A nanobody against the hydrogenase maturation factor HypA

How does a small antibody domain hold a surface that is both greasy and polar? The site on HypA, here from Alphaproteobacteria, mixes leucines and sulfur-bearing side chains with amides and charges, spread over helices and loops. A binder must cover the nonpolar parts while leaving every polar group it buries with a partner. All structures and all changes in binding described here come from calculation, and none from experiment.

The target sequence: MHEITITCALMRVVNEEVLRRGGGKVSEITMTIGGLQGIEPRVLESSFNLLAEDTNMAGALLKINRRPVRVFCRDCEDERVADHRFRCGSCQGSDVSVLPSQGMTVDEIVVCA

The starting nanobody: QVQLQESGGGLVQAGGSLRLSCAASGNSRATNTAGWYRQAPGKEREFVAAIYRLDATVYADSVKGRFTISRDNAKNTVYLQMNSLKPEDTAVYYCASLGYGYWGQGTQVTVSS

Structure prediction before any mutation:
């Protein structure tokens, strides 16, 4: 369900870029998903491959990165990257506030002539 | 060659409905990734809606709940059903075959108050 929503958002961004270039076959897409999005990359890849079939994106390699979760750590008095338990990655303290971050972004698109 | 032909535009009162059609010829895959864009005078062309394989769809926030994109594969045609039209929907509406970089000629939609 949610993987299809993200896939459609991804394909919209890619298609808008391809339209600006006058068309083309997409061979590779690099994207970053938000650190707090609970979506498995393999599920997202499967959804993409299914929707990309018989399109200009068929067979494209989808590279998926996950954006680090950033917090303000009160013990460090600075922004830090959180660990997987949402503690400060530097001091392991729990006195943190989760900072806003970008959701999904498309970082790179490789288009073949 | 892919050729896209829009139809269904016109003058309509606010609150009314129109159904736009985009017939594609040449490549039977032209509507596998298709969309609608619009351009009002003095503004940049903006995204309205897109449809992908398996009828996965995406909409601009400004039209969600009012517009519906759909496709008839047997006719190689994409539709935009526009309900609850507002004066700010006034624009030239363009169909696009997103991956191949083809645009229709546009059809004028004018919504009077």
């Amino acid at each position: 369900m949610h993987e299809i929503t993200i896939t459609c958002a991804l394909m919209r961004v890619v298609n808008e870029e391809v339209l600006r270039r006058g068309g083309g076959k997409v061979s590779e897409i690099t994207m970053t998903i938000g650190g707090l999005q609970g979506i498995e990359p393999r599920v997202l890849e499967s959804s993409f491959n299914l929707l990309a079939e018989d399109t200009n994106m068929a067979g494209a390699l989808l590279k998926i990165n996950r954006r680090p979760v950033r917090v303000f750590c009160r013990d460090c008095e600075d922004e830090r990257v959180a660990d997987h338990r949402f503690r400060c990655g530097s001091c392991q303290g729990s006195d943190v506030s989760v900072l806003p971050s970008q959701g999904m972004t498309v970082d790179e698109i490789v288009v073949c002539a | 060659q892919v050729q896209l032909q829009e139809s269904g535009g016109g003058l309509v009162q606010a609150g009314g409905s129109l159904r736009l059609s985009c017939a594609a010829s040449g490549n039977s895959r032209a509507t596998n990734t298709a969309g609608w864009y619009r351009q009002a005078p003095g503004k940049e062309r903006e995204f309205v809606a897109a449809i992908y394989r398996l009828d996965a769809t995406v909409y601009a926030d400004s039209v969600k709940g009012r517009f519906t994109i759909s496709r008839d594969n047997a006719k190689n045609t994409v539709y935009l059903q526009m309900n609850s039209l507002k004066p700010e929907d006034t624009a030239v509406y363009y169909c696009a075959s997103l991956g191949y970089g083809y645009w229709g000629q546009g059809t004028q939609v004018t919504v009077s108050s």

Residues are numbered sequentially along each chain, without an antibody numbering scheme. Every mutation is in the binder and is judged against the parent sequence, the best design up to that point.

In the starting model, the binder's CDR2 loop lies over the target's Cys8, Met11, Leu50, Leu51 and Glu53, while CDR1 reaches the target's Asp54. CDR3 meets the target's helix at Asn15 and Leu19, and the framework residues Tyr37, Phe47 and Trp103 also lean on that helix.

1. What comes of Arg53→Thr + Gly99→Ser? Computed binding stays about level. In CDR2, Arg53 hydrogen-bonds to the backbone of the target's Leu50, lies against its Leu51 and forms a salt bridge with its Glu53. Threonine trades all this for a hydrogen bond to that Leu51's backbone. Meanwhile, Ser99 in CDR3 makes a backbone hydrogen bond to the target's Asn56, and the binder's Leu54 gains contact with the target's Leu51. Gains may be offsetting losses, and the parent sequence stays.

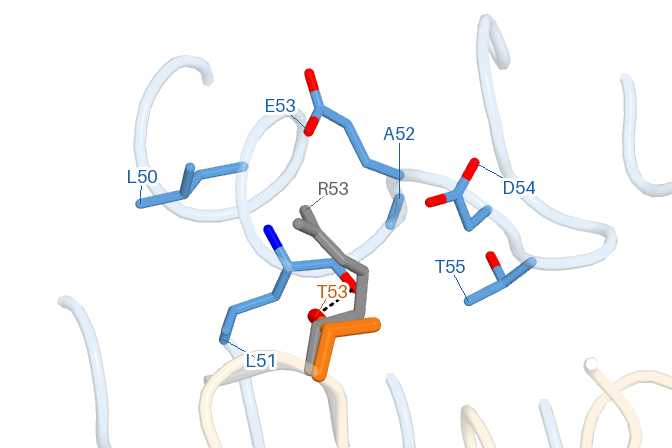
Arg53→Thr beside target residues Leu50 to Thr55, with the old side chain gray, the new one orange and the target's residues blue. Dashes in these pictures mark polar contacts in a single prediction; the text goes by what most predictions agree on, which may be fewer bonds.

2. Does Leu54→Ile, in CDR2, make a difference? The calculation shows no real preference, and the mutation is set aside. Leucine rests against the target's Leu50, and isoleucine offers the same nonpolar bulk, branched nearer the backbone. The variant cannot be placed reliably, so we cannot say whether that contact survives.

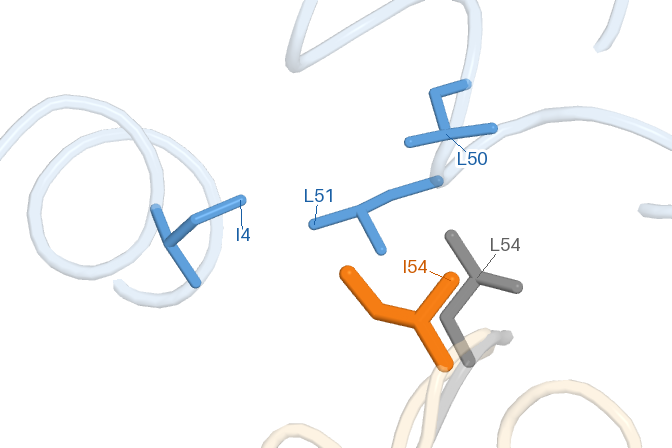
Leu54→Ile near the target's Ile4, Leu50 and Leu51.

3. How does Asn32→Gly + Tyr52→Arg fare? The pair is predicted to weaken binding. Asn32 in CDR1 hydrogen-bonds to the backbone of the target's Asp54, while Tyr52 in CDR2 covers the target's Cys8 and Met11 and bonds to the backbone of its Arg12. The variant has no dependable pose. Putting a positive charge on a nonpolar patch near another arginine is a plausible cost, but the two mutations cannot be separated here.

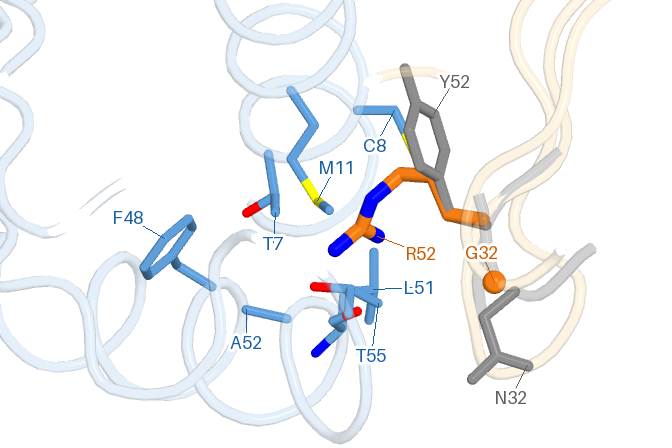
Tyr52→Arg and Asn32→Gly, overlaid on the parent's pose, with target residues including Cys8, Met11, Leu51 and Thr55.

4. What about Asn32→Tyr alone? Predicted binding hardly moves, and the parent sequence remains. The amide that bonded to the backbone of the target's Asp54 gives way to a large ring, whose position is uncertain. We can infer that asparagine is not essential here, at least in the starting design.

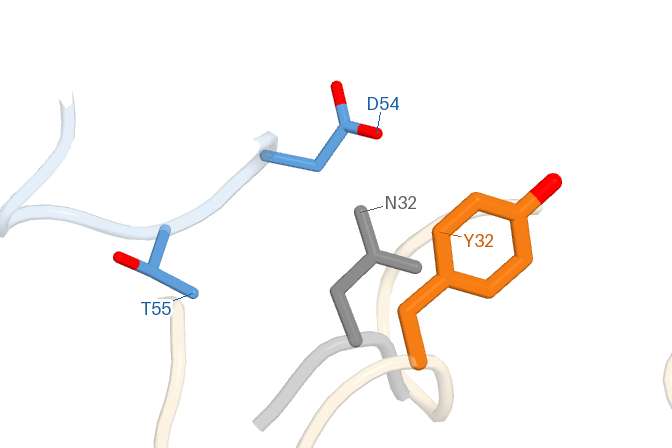
Asn32→Tyr next to the target's Asp54 and Thr55.

5. Where does Arg29→Leu + Arg53→Ile take us? Computed binding goes down. Arg29 in CDR1 only grazes the target's Asp54, whereas Arg53 has its backbone hydrogen bond and its salt bridge to the target's Glu53. No trustworthy pose emerges for the variant. Removing two positive charges beside an acidic loop may be the trouble, though neither mutation can be blamed alone.

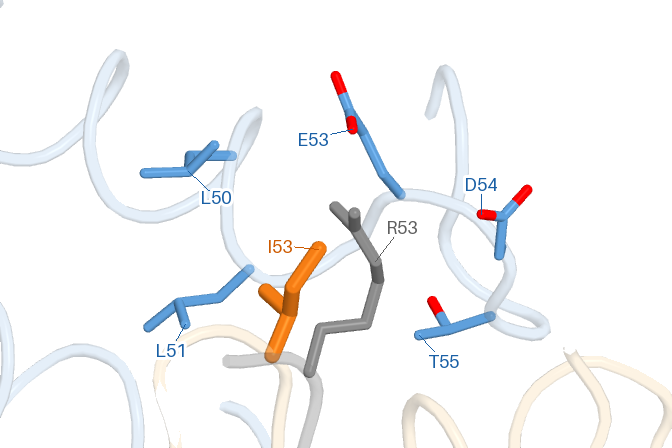
Arg53→Ile by the target's Leu50, Leu51, Glu53, Asp54 and Thr55.

6. What happens with Leu98→Arg in CDR3? It is disfavored by the calculation. Leucine sits against the target's Asn15 and Leu19, and with arginine the model settles on no clear arrangement. A long, charged side chain probably suits this uncharged spot poorly, since burying it means stripping away water for little return.

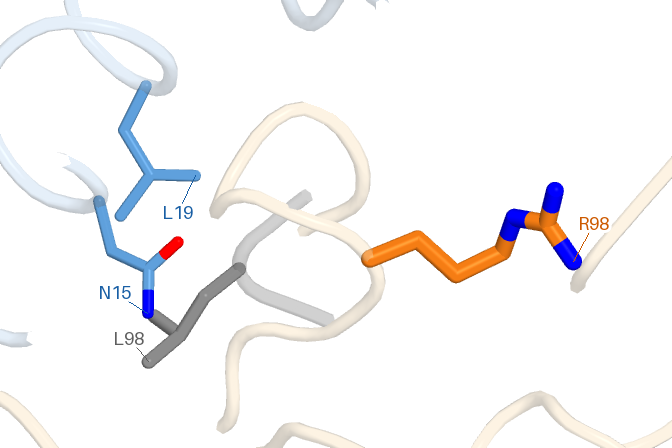
Leu98→Arg, overlaid on the parent's pose, by the target's Asn15 and Leu19.

7. What does Ala56→Ser, the addition of one hydroxyl, do? Predicted binding falls. This CDR2 alanine lies just within reach of the target's Ile4, Cys8 and Leu51, a largely nonpolar group. The serine variant's pose is unresolved, but one reasonable reading is that its hydroxyl finds no good partner there.

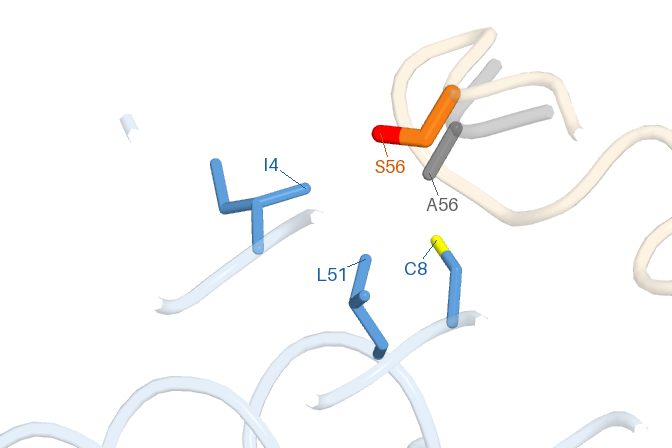
Ala56→Ser facing the target's Ile4, Cys8 and Leu51.

8. And Gly101→His, in CDR3? Computed binding goes up sharply, and this variant becomes the parent sequence. Glycine only skims the target's Leu19 and Gly23. Histidine lays its ring against the target's Asn15, Val18 and Leu19 and hydrogen-bonds to that asparagine. The binder's Tyr52 loses its bond to the backbone of the target's Arg12, and Leu98 loses touch with the target's Leu19, but the gain evidently outweighs this. A flat ring with polar nitrogens seems well matched to a spot where an amide adjoins nonpolar side chains.

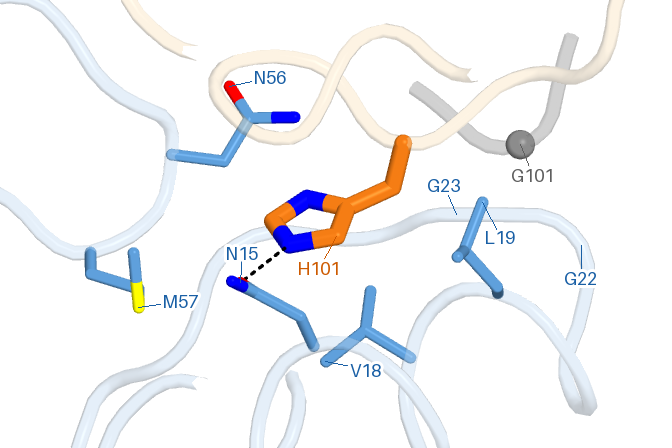
Gly101→His among target residues including Asn15, Val18, Leu19 and Asn56.

9. What is the effect of Tyr102→Ala, next door? It is predicted to weaken binding greatly. Tyrosine makes only slight contact with the target's Leu19, and the alanine variant cannot be positioned with confidence. So little contact does not explain so large a loss. The ring may instead support the shape of CDR3.

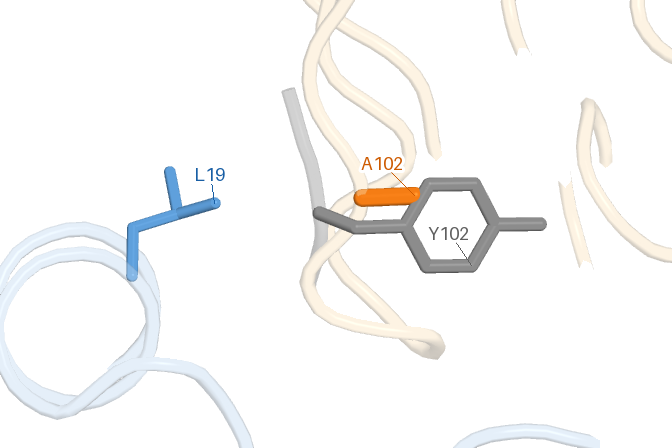
Tyr102→Ala, overlaid on the parent's pose, near the target's Leu19.

10. How is Tyr52→Gln received? The calculation strongly disfavors it. Tyrosine covers the target's Cys8 and Met11, and the glutamine variant yields no reliable pose. Glutamine can still hydrogen-bond, but it lacks the broad aromatic face that sulfur-bearing side chains often favor, and that is the likely shortfall.

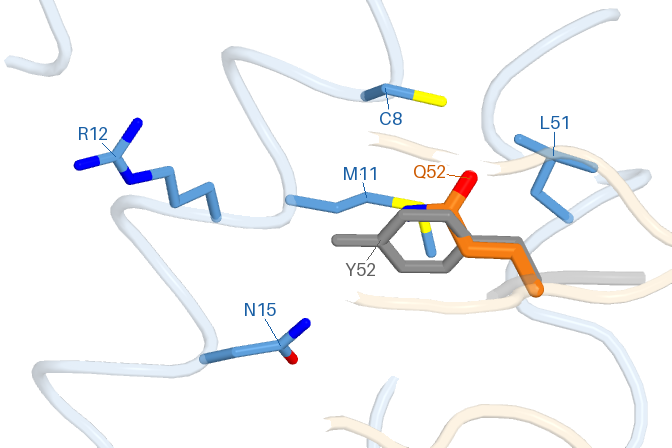
Tyr52→Gln, overlaid on the parent's pose, with the target's Cys8, Met11, Arg12, Asn15 and Leu51.

11. What should we expect from Arg29→Lys + Tyr102→Leu? Computed binding drops steeply. In this parent, Arg29 forms a salt bridge with the target's Asp54, and lysine preserves it. Leu102 has no lasting contact with the target. Elsewhere, the binder's Tyr37 loses a hydrogen bond to the target's Glu16, Ala96 leaves the target's Leu19, and Gly99 loses its backbone bond to the target's Asn56. Together with trial 9, this casts suspicion on removing Tyr102, although the lysine is not tested alone.

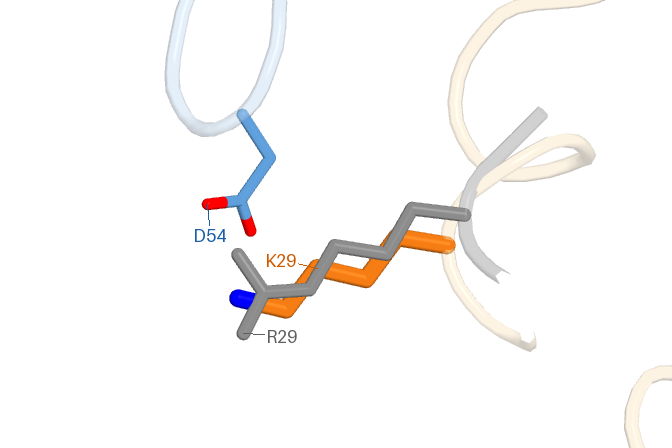
Arg29→Lys beside the target's Asp54.

12. What follows from Arg53→Glu? Predicted binding goes down by a wide margin. The arginine paired with the target's Glu53 and bonded to the backbone of its Leu50, and the variant's placement is uncertain. Glutamate would plausibly be repelled by the target's Glu53 and Asp54. Since threonine was tolerated alongside Gly99→Ser, the penalty may reflect the arriving negative charge as well as the lost salt bridge.

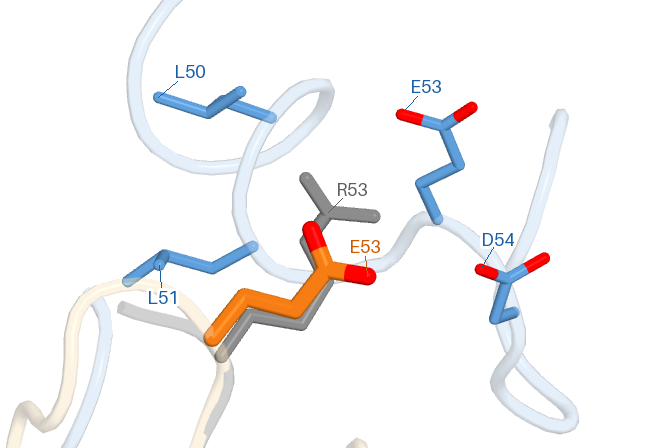
Arg53→Glu by the target's Leu50, Leu51, Glu53 and Asp54.

13. Does Ser97→Ala, in CDR3, change anything? It does, and computed binding goes down heavily. Serine merely brushes the target's Leu19, and alanine makes no consistent contact. The binder's Asn32 and Thr33 gain contacts with the target's Asp54 and Thr55, respectively, while Tyr37 and Ala96 come away from the target's Glu16 and Leu19. The residue's own contacts cannot account for this. Perhaps its hydroxyl steadies the loop, and without it the binder shifts.

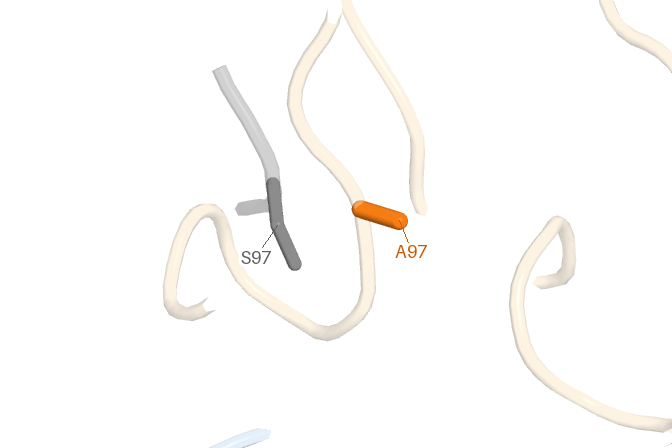
Ser97→Ala, with no target residue near enough to be drawn.

14. How does Gly99→His + His101→Ile turn out? The calculation disfavors it. His99 meets the target's Asp54 and Thr55 and bonds to the Asp54 backbone, replacing glycine's backbone bond to the target's Asn56. Ile101 touches the target's Val18, Leu19, Gly23 and Asn56 but gives up the hydrogen bond to its Asn15. Other contacts reshuffle, with the binder's Tyr52 leaving the target's Cys8 and Tyr37 losing its bond to the target's Glu16. New contacts apparently fail to repay the lost ones, though we cannot divide the cost between the mutations.

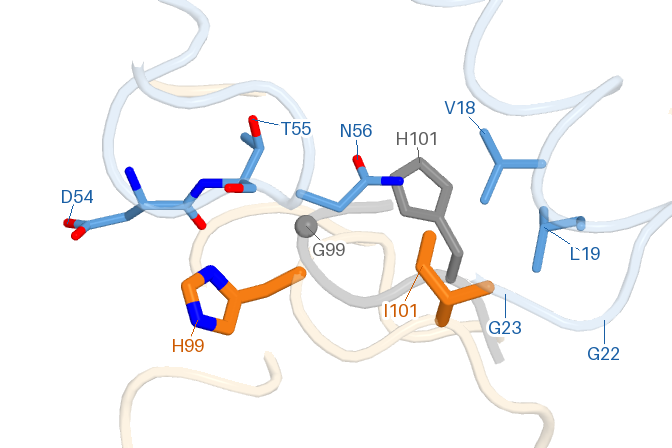
His101→Ile and Gly99→His with target residues including Val18, Leu19, Asp54, Thr55 and Asn56.

15. Then what of His101→Met by itself? It is predicted to weaken binding severely. Methionine retains contact with the target's Val18 but loses its Asn15 and Leu19. The binder's Leu98 also leaves that asparagine, Ala96 leaves that leucine, and Tyr37 loses its bond to the target's Glu16. With glycine, isoleucine and methionine all in less favored designs, the position appears to want histidine's combination of shape and hydrogen bonding.

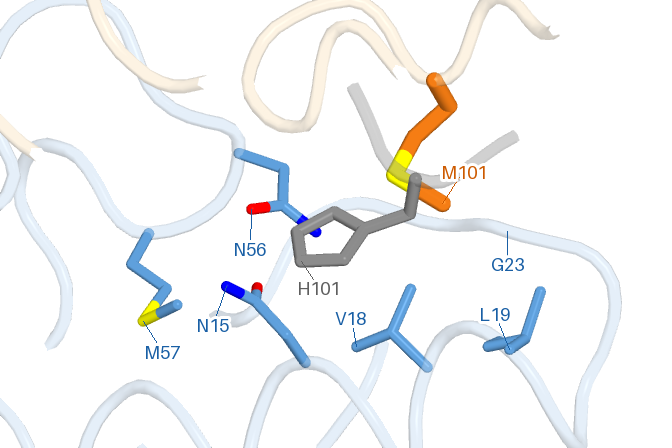
His101→Met among target residues including Asn15, Val18 and Leu19.

16. What does Thr33→Asn + Gly99→Ala bring? Computed binding goes up, and both mutations join His101 in the parent sequence. In CDR1, threonine hardly reaches the target's Leu51 and Thr55, whereas asparagine hydrogen-bonds to the Leu51 backbone. Ala99 keeps the backbone bond to the target's Asn56 and adds contact with its Thr55. The binder's Tyr52 also gains contact with the target's Leu51. Each mutation seems to add something without disturbing its neighbors, but the credit belongs to the pair.

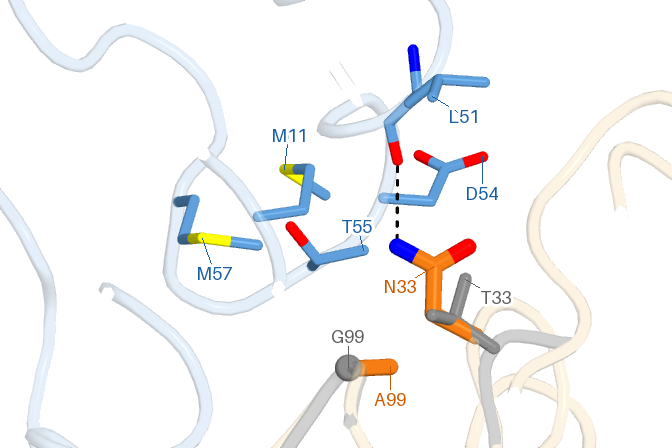
Gly99→Ala and Thr33→Asn near the target's Met11, Leu51, Asp54, Thr55 and Met57.

17. How does Tyr52→Asn do in this setting? Predicted binding falls a long way. Tyrosine now spans the target's Cys8, Met11 and Leu51 and hydrogen-bonds to its Asn15, while the asparagine variant has no credible pose. A short amide is unlikely to cover that patch and still reach the polar partner. As with glutamine, and arginine in its pair, the missing ring is the probable cause.

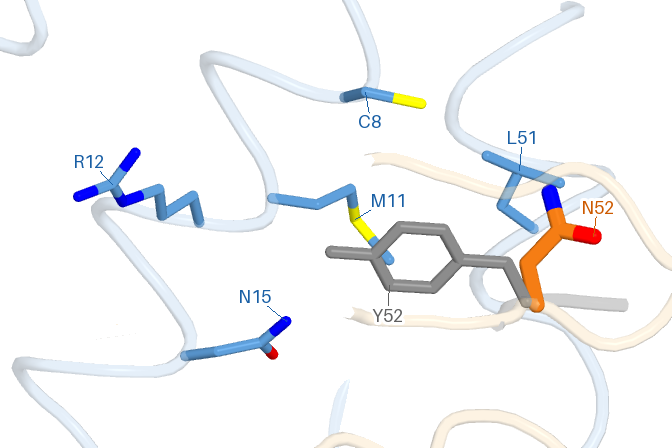
Tyr52→Asn, overlaid on the parent's pose, with the target's Cys8, Met11, Arg12, Asn15 and Leu51.

18. What results from Val58→Asp, in CDR2? It is predicted to strengthen binding and is carried forward. Valine contacts the target's Cys8. Aspartate keeps that contact and adds a salt bridge to the target's Arg12, which also gains a hydrogen bond with the backbone of the binder's Tyr59. A negative charge probably pays here because a positive partner lies within reach.

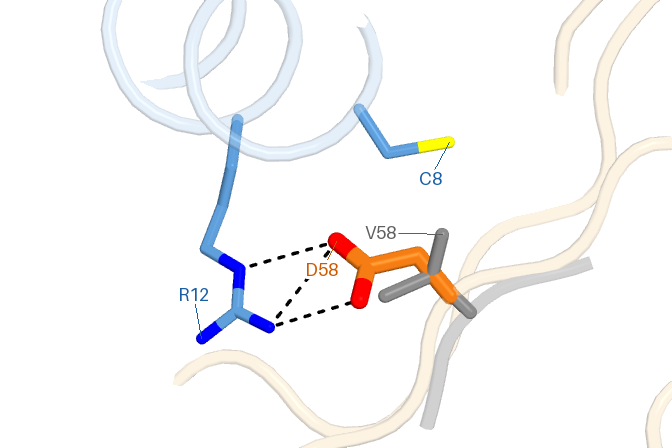
Val58→Asp beside the target's Cys8 and Arg12.

The best design overall carries Thr33→Asn + Val58→Asp + Gly99→Ala + Gly101→His. Its computed binding is far above that of the starting design, and its interface is modelled with confidence.

The final sequence: QVQLQESGGGLVQAGGSLRLSCAASGNSRATNNAGWYRQAPGKEREFVAAIYRLDATDYADSVKGRFTISRDNAKNTVYLQMNSLKPEDTAVYYCASLAYHYWGQGTQVTVSS

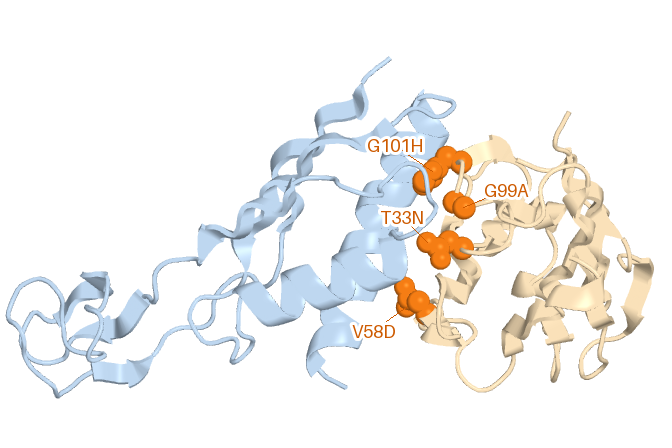
The whole final complex, with the target pale blue, the binder pale orange and the side chains that differ from the start as orange spheres.

So what does this target want from a binder? Along its helix, the predictions favor histidine at binder position 101, covering the target's Val18 and Leu19 and, in the final model, bonding to its Asn15 and Asn56. They favor tyrosine at 52 over the target's Cys8, Met11 and Leu51, and aspartate at 58 opposite its Arg12. Leu98 and the framework's Tyr37, Phe47 and Trp103 complete this face, although the framework residues are never varied. Toward the target's acidic loop, the predictions favor keeping Arg53 against its Glu53, with Asn33 and Ala99, as a pair, engaging the target's backbone at Leu51 and Asn56.

The predictions argue against an acid at binder position 53, arginine at 98, a hydroxyl at 56, small amides at 52 and purely nonpolar replacements at 101. They also favor leaving Ser97 and Tyr102 in place, since both seem to matter far more than their faint contact with the target would suggest.